# Mutating a minibinder against a Hymenobacter DUF86 protein

How does a small binder cover a surface where hydrophobic side chains sit among charged ones? Burying the former can pay well, but stripping water from the latter costs energy unless they find new partners. That was the problem at this mostly helical site on a DUF86 domain-containing protein from Hymenobacter. Nothing here was made or measured; structures and outcomes alike were computed.

Target sequence: MKEGRIDSRQRLLHMLEAIAEVQGFVAGVSRAEFDLDHRTLFACVRGVEILGEAARHVADEIKAQYPEINWRGIVDLRNFVVHQYFAIDNEALWLVIHDHLPVLKPQLERVLQALSV

Starting binder, 93 residues: GIVTRELEVSLSLLRDIKRVVKRNFTPEQVEIRETEETLVVRVESPKTSAVLALLLMALLAKSAREKGETPDTSALPGADEPSLFRIRARDRQ

Folding the sequences together gives this model.
């Protein structure tokens, strides 16, 4: 029980770090600039992969306590934003970064806080 | 069992949702029925349902942020089950 909470606390920290990194990569970047900057696109895809991999390893008992968080969607997100042959869906990635991650971040912070006590 | 998920959105957001769903999902992944003021999306795959719910939540959040509001995502929890998303326009202006 406590061991599962400690491992999941570490995974939540990794998730929050990945979100912060992705948000930093696009800070001050317009959609037009985003579409043309392959370095930023690759970095954001990698950040989304790290986020999903960390989410995969959060304990199921914790996930069940927070059904408002779309755990499976987060885990599968990389496969959604990258098409066959590593073709990035820029629109989907942009939507996730700007409209999903800001909602997800405070949700994860609440989970992390609950695990710290 | 398929879970019914009801959403009410502005007409402009409904149009955006229709466009995003049609662009990102194939007819094998989702079954779509629509009128000018409604969209019904039937999803059998748990993975597809979860991704669709993630996109819907992002679009609701974007719309709410543009209006200076908190998004209402209360219909979306647990979307990793087969789902019937029923989305209708509520906005008169």
């Amino acid at each position: 029980m406590k061991e599962g909470r400690i491992d999941s606390r570490q995974r939540l920290l990794h998730m929050l770090e990945a979100i912060a990194e992705v948000q930093g990569f696009v800070a001050g970047v317009s959609r037009a600039e985003f579409d043309l900057d392959h370095r930023t696109l690759f970095a954001c895809v990698r950040g989304v992969e790290i986020l999903g991999e960390a989410a995969r390893h959060v304990a199921d008992e914790i996930k069940a306590q927070y059904p408002e968080i779309n755990w499976r969607g987060i885990v599968d997100l990389r496969n959604f934003v990258v098409h066959q042959y590593f073709a990035i869906d820029n629109e989907a990635l942009w939507l996730v970064i700007h409209d999903h991650l800001p909602v997800l971040k405070p949700q994860l912070e609440r989970v992390l806080q609950a695990l710290s006590v | 069992g398929i879970v019914t998920r009801e959403l009410e959105v502005s007409l402009s957001l409904l149009r955006d949702i229709k466009r995003v769903v049609k662009r990102n999902f194939t007819p094998e992944q989702v079954e779509i029925r629509e009128t000018e003021e409604t969209l019904v999306v039937r999803v059998e795959s748990p993975k597809t349902s979860a991704v669709l719910a993630l996109l819907l939540m992002a679009l609701l959040a974007k719309s709410a942020r543009e209006k200076g509001e908190t998004p209402d995502t209360s219909a979306l929890p647990g979307a990793d089950e087969p789902s019937l998303f029923r989305i209708r326009a509520r906005d008169r202006q």

Each candidate added one mutation to the baseline, meaning the best design so far.

## V20→I

V20, in the binder's first helix, had no steady target contact. Taken on its own, V20→I was predicted to favor binding and entered the baseline. Isoleucine rested against target E91, probably reaching it through the extra carbon, and binder T48 picked up target F80.

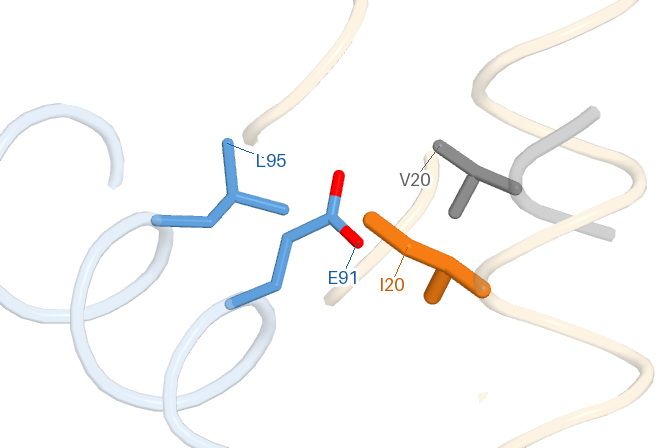
V20→I, with the old side chain gray, the new one orange, and target E91 and L95 blue. Here and below, any dashes link polar atoms that lie close in one sampled model; only those that persist from model to model count as bonds in the text.

## L59→K

Binder L59, in the second helix, lay against target L95. Computationally, the lysine candidate bound far less favorably than the baseline. It traded that contact for a salt bridge to target D99, and contacts shifted elsewhere. The ion pair apparently could not replace hydrophobic packing.

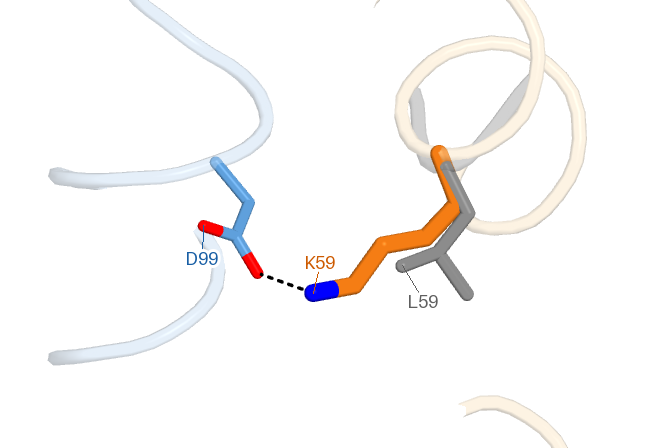
L59→K beside target D99, with the old binder overlaid on the new pose.

## L59→I

Next, isoleucine replaced the same leucine beside target L95, and the result was a looser predicted binder. The L95 contact survived, so contacts alone did not explain the loss; branching nearer the backbone may have suited the helix less well.

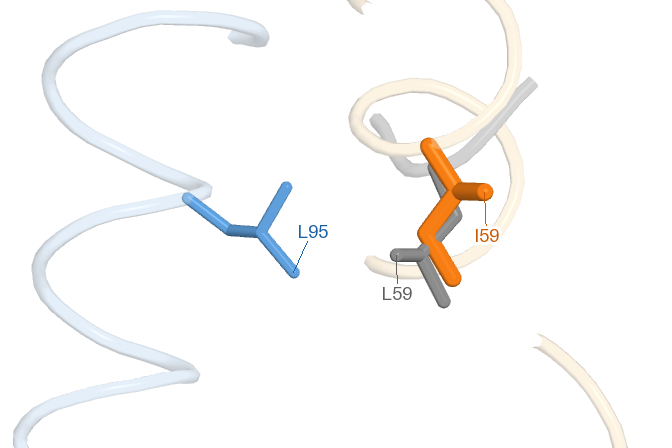
L59→I beside target L95.

## L54→N

Binder L54, in the second helix, nestled among target G73, I74, L77 and H100. All told, the asparagine candidate was predicted to bind much more weakly. No reliable pose emerged. A polar amide presumably made a poor substitute in this largely nonpolar patch.

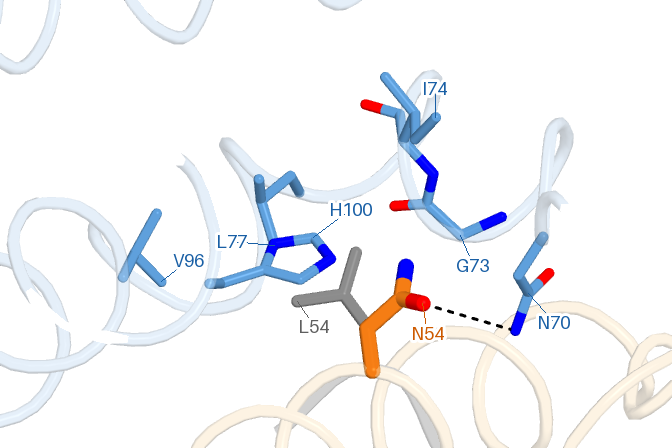
L54→N with target N70, G73, I74, L77, V96 and H100.

## A58→Y

One turn along, binder A58 touched target L95, D99 and H100. On its own, A58→Y appeared to disfavor binding heavily in the model. The binder could not be placed with confidence, perhaps because a ring could not fit where a methyl group had.

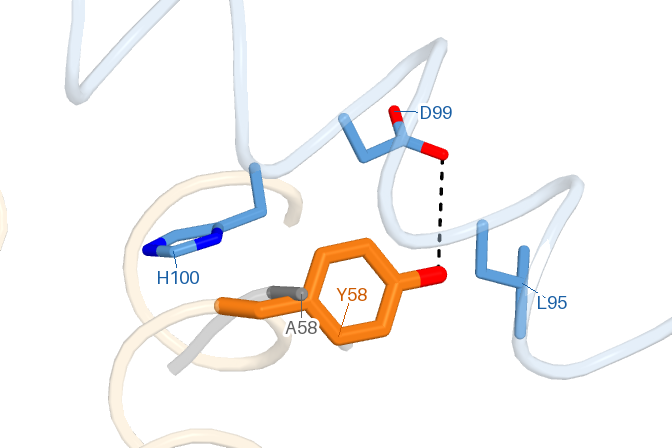
A58→Y with target L95, D99 and H100.

## A50→H

In the binder's second helix, A50 touched target R72 and made a backbone hydrogen bond to target N70. Computationally, the histidine candidate bound less favorably than the baseline. Both contacts persisted, but binder T48 lost target F80 and binder D80 lost R72, suggesting that the added bulk nudged the binder aside.

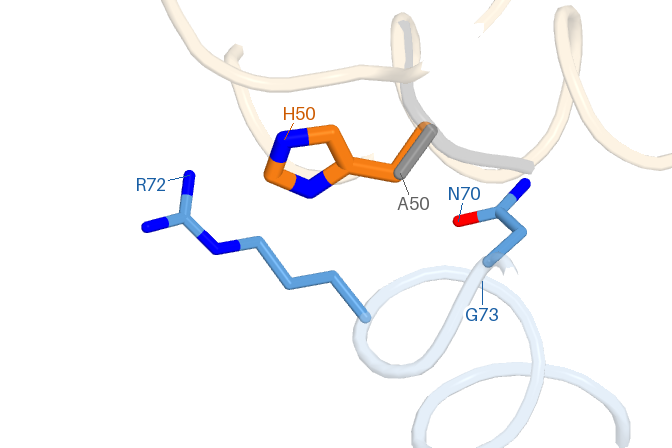
A50→H with target N70, R72 and G73.

## P77→Q

Binder loop residue P77 had touched target P67 and E68 at the start, but had no steady contact in the baseline. With glutamine there, the result was a tighter predicted binder, and the mutation was kept. Q77 met P67 and E68, plausibly helped by its length and flexibility, while binder M57 gained target N70.

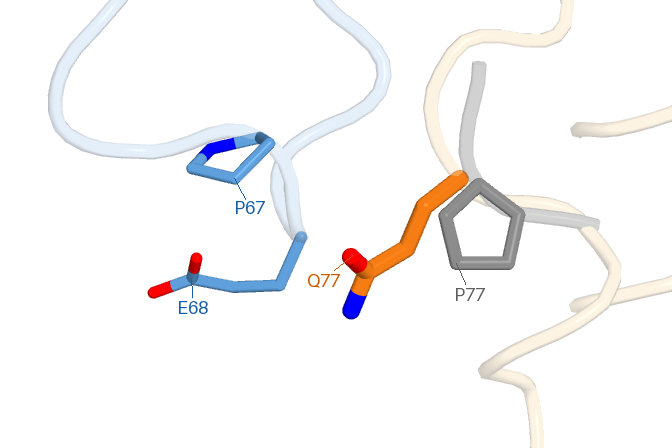
P77→Q beside target P67 and E68.

## L54→Y

Tyrosine replaced binder L54 against target G73, I74, L77 and H100. All told, modelled binding was far weaker. Tyrosine kept those neighbors, added target N70 and V96, and hydrogen-bonded to H100, while binder A58 lost target D99. The extra contacts may have reflected crowding more than fit.

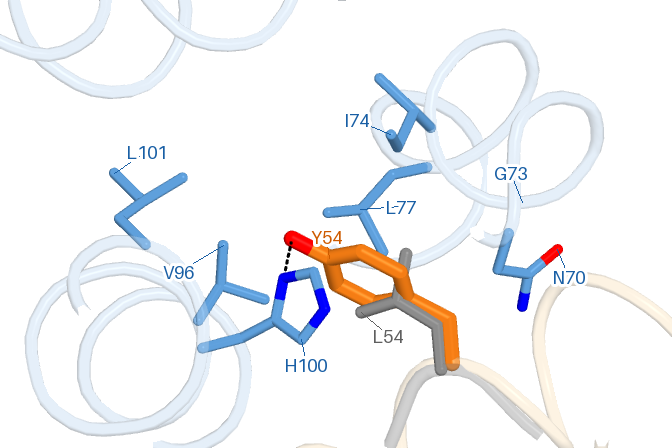
L54→Y with target N70, G73, I74, L77, V96, H100 and L101.

## I20→N

Binder I20 leaned on target E91. Taken alone, I20→N was predicted to disfavor binding. Asparagine only grazed E91, and binder F25, V51 and L54 each lost a contact. Isoleucine probably offered a better surface for the glutamate's nonpolar stem.

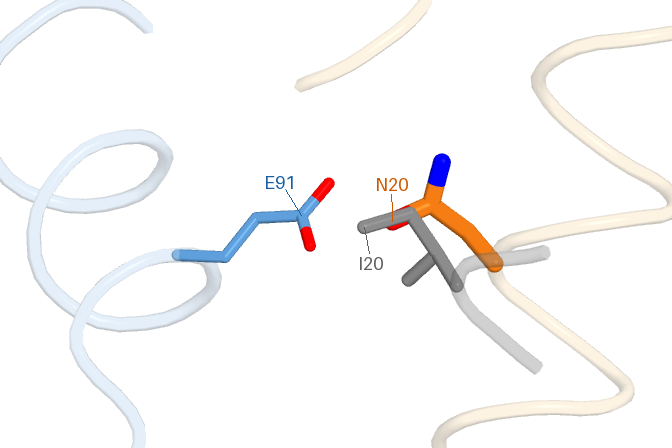
I20→N beside target E91.

## A50→V

Valine replaced binder A50, next to target N70 and R72. Computationally, this candidate compared very unfavorably with the baseline. Local contacts held, but binder I20 lost target E91, and binder N24 and F25 lost target F80. A branched side chain here may have tilted the first helix away.

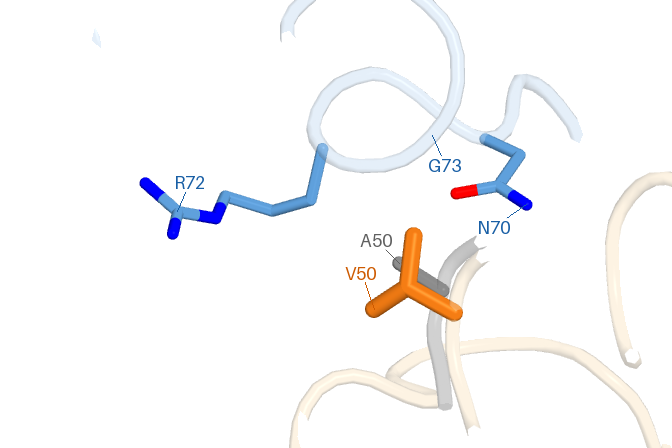
A50→V with target N70, R72 and G73.

## A53→S

Binder A53, in the second helix, only brushed target N70. With serine, the result was predicted to bind about as tightly as the baseline, which stayed unchanged. Serine was just as marginal a neighbor to N70, so its hydroxyl seemingly had little to do.

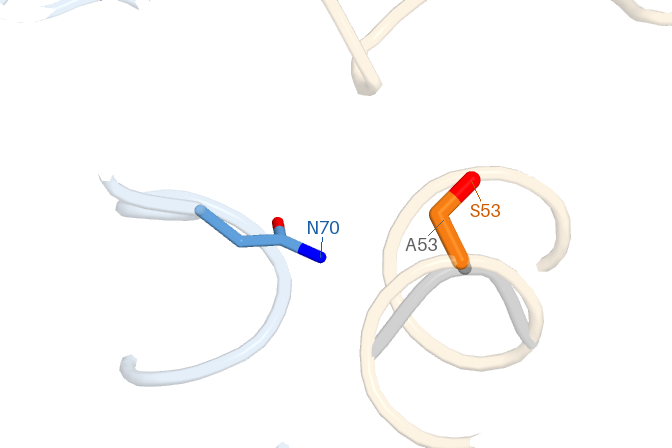
A53→S beside target N70.

## A50→G

Glycine removed the methyl group of binder A50, beside target N70 and R72. Overall, the candidate was expected to bind much more weakly. The backbone hydrogen bond to N70 remained, but packing against R72 vanished. Glycine may also have loosened the helix. With histidine and valine, this suggested a position sized for alanine.

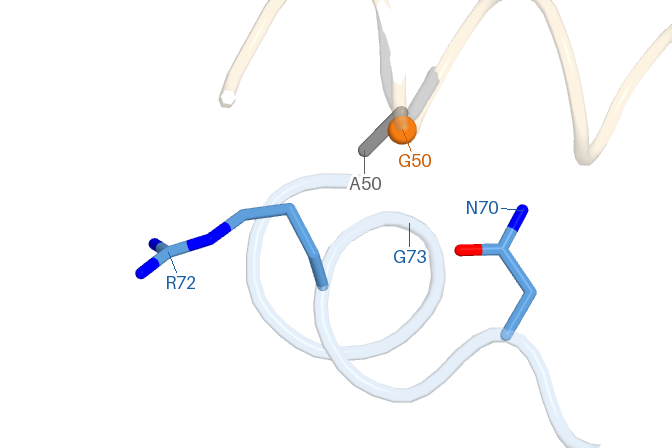
A50→G with target N70, R72 and G73.

## N24→L

Binder N24, in the first helix, touched target F80 and hydrogen-bonded to target D89. By itself, N24→L was predicted to favor binding, and it joined the baseline. Leucine instead met target A92 and made a backbone hydrogen bond to target Q84. Binder R23 gained a salt bridge to target D89 and packing against E91, though it also approached the target's positive R31. A local resettling probably outweighed that repulsion.

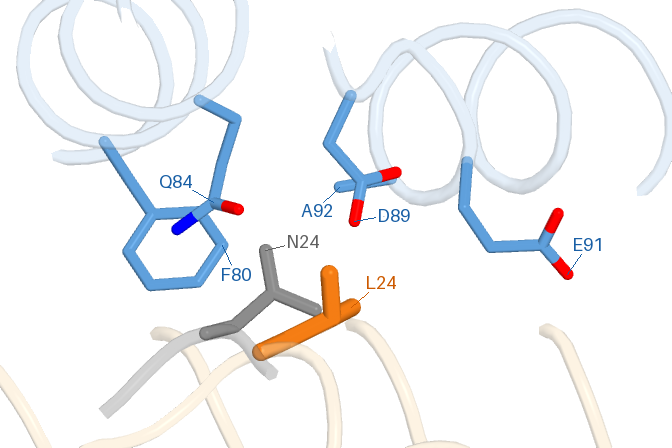
N24→L with target F80, Q84, D89, E91 and A92.

## R65→H

Binder R65, in the second helix, formed a salt bridge with target D99. Computationally, the histidine candidate bound less favorably than the baseline. Histidine held no lasting contact, probably being too short and too seldom charged to pair with the aspartate.

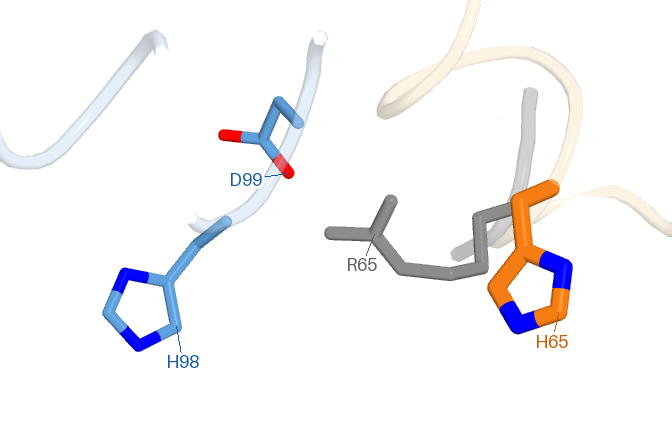
R65→H with target H98 and D99.

## R23→L

Binder R23, in the first helix, lay near target R31 and packed against target D89 and E91, forming salt bridges with both. Substituting leucine gave a far looser predicted binder. Leucine found no steady partner, binder I20 lost E91, and binder L55 lost target A92 and L95. The salt bridges had apparently supported the neighboring packing too.

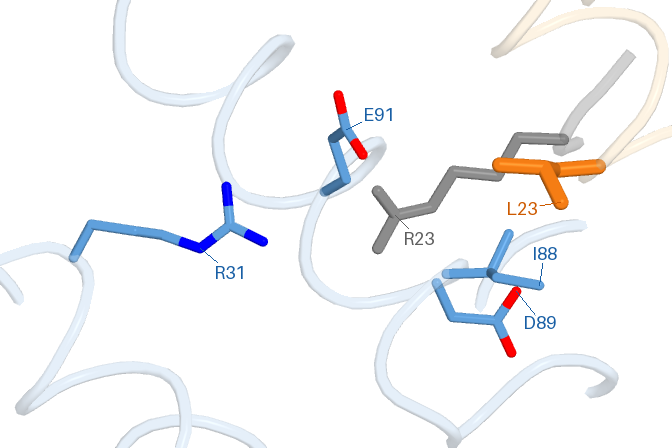
R23→L with target R31, I88, D89 and E91.

## L55→N

Binder L55, in the second helix, sat against target F80, A92 and L95. All told, the asparagine candidate had much weaker predicted binding. Its pose was too uncertain to interpret, but burying an amide among nonpolar residues was likely costly.

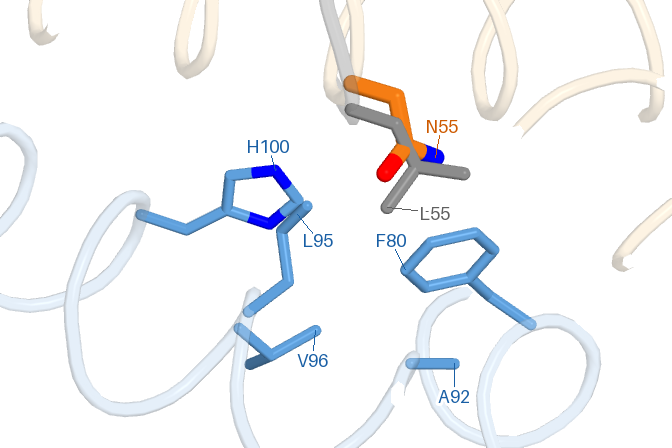
L55→N with target F80, A92, L95, V96 and H100.

## V20→I, N24→L and P77→Q together

The best design carried these three mutations. It was predicted to bind far better than the start, with a confidently modelled interface.

Final binder: GIVTRELEVSLSLLRDIKRIVKRLFTPEQVEIRETEETLVVRVESPKTSAVLALLLMALLAKSAREKGETPDTSALQGADEPSLFRIRARDRQ

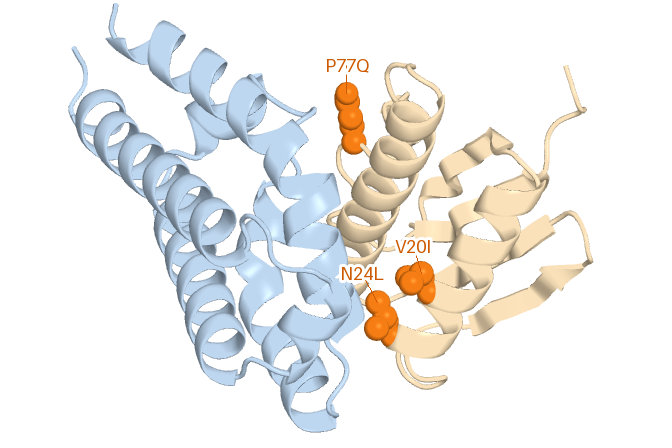
The final complex, with the target pale blue, the binder pale orange and the mutated side chains as orange spheres.

For this target, the predictions favored a closely fitted nonpolar face on the binder's second helix: leucine at 54 against target G73, I74 and H100, at 55 against F80, A92 and L95, and at 59 against L95, with small alanines at 50 and 58. Around it they favored arginines, with binder R23 pairing with target D89 and E91, and binder R65 with target D99. Hydrophobic I20 and L24 and a glutamine at 77 suited the binder's flanks, while position 53 tolerated serine.

The predictions argued against polar replacements for the central leucines, aromatic bulk at 54 or 58, isoleucine at 59, resizing position 50 in either direction, and giving up either arginine.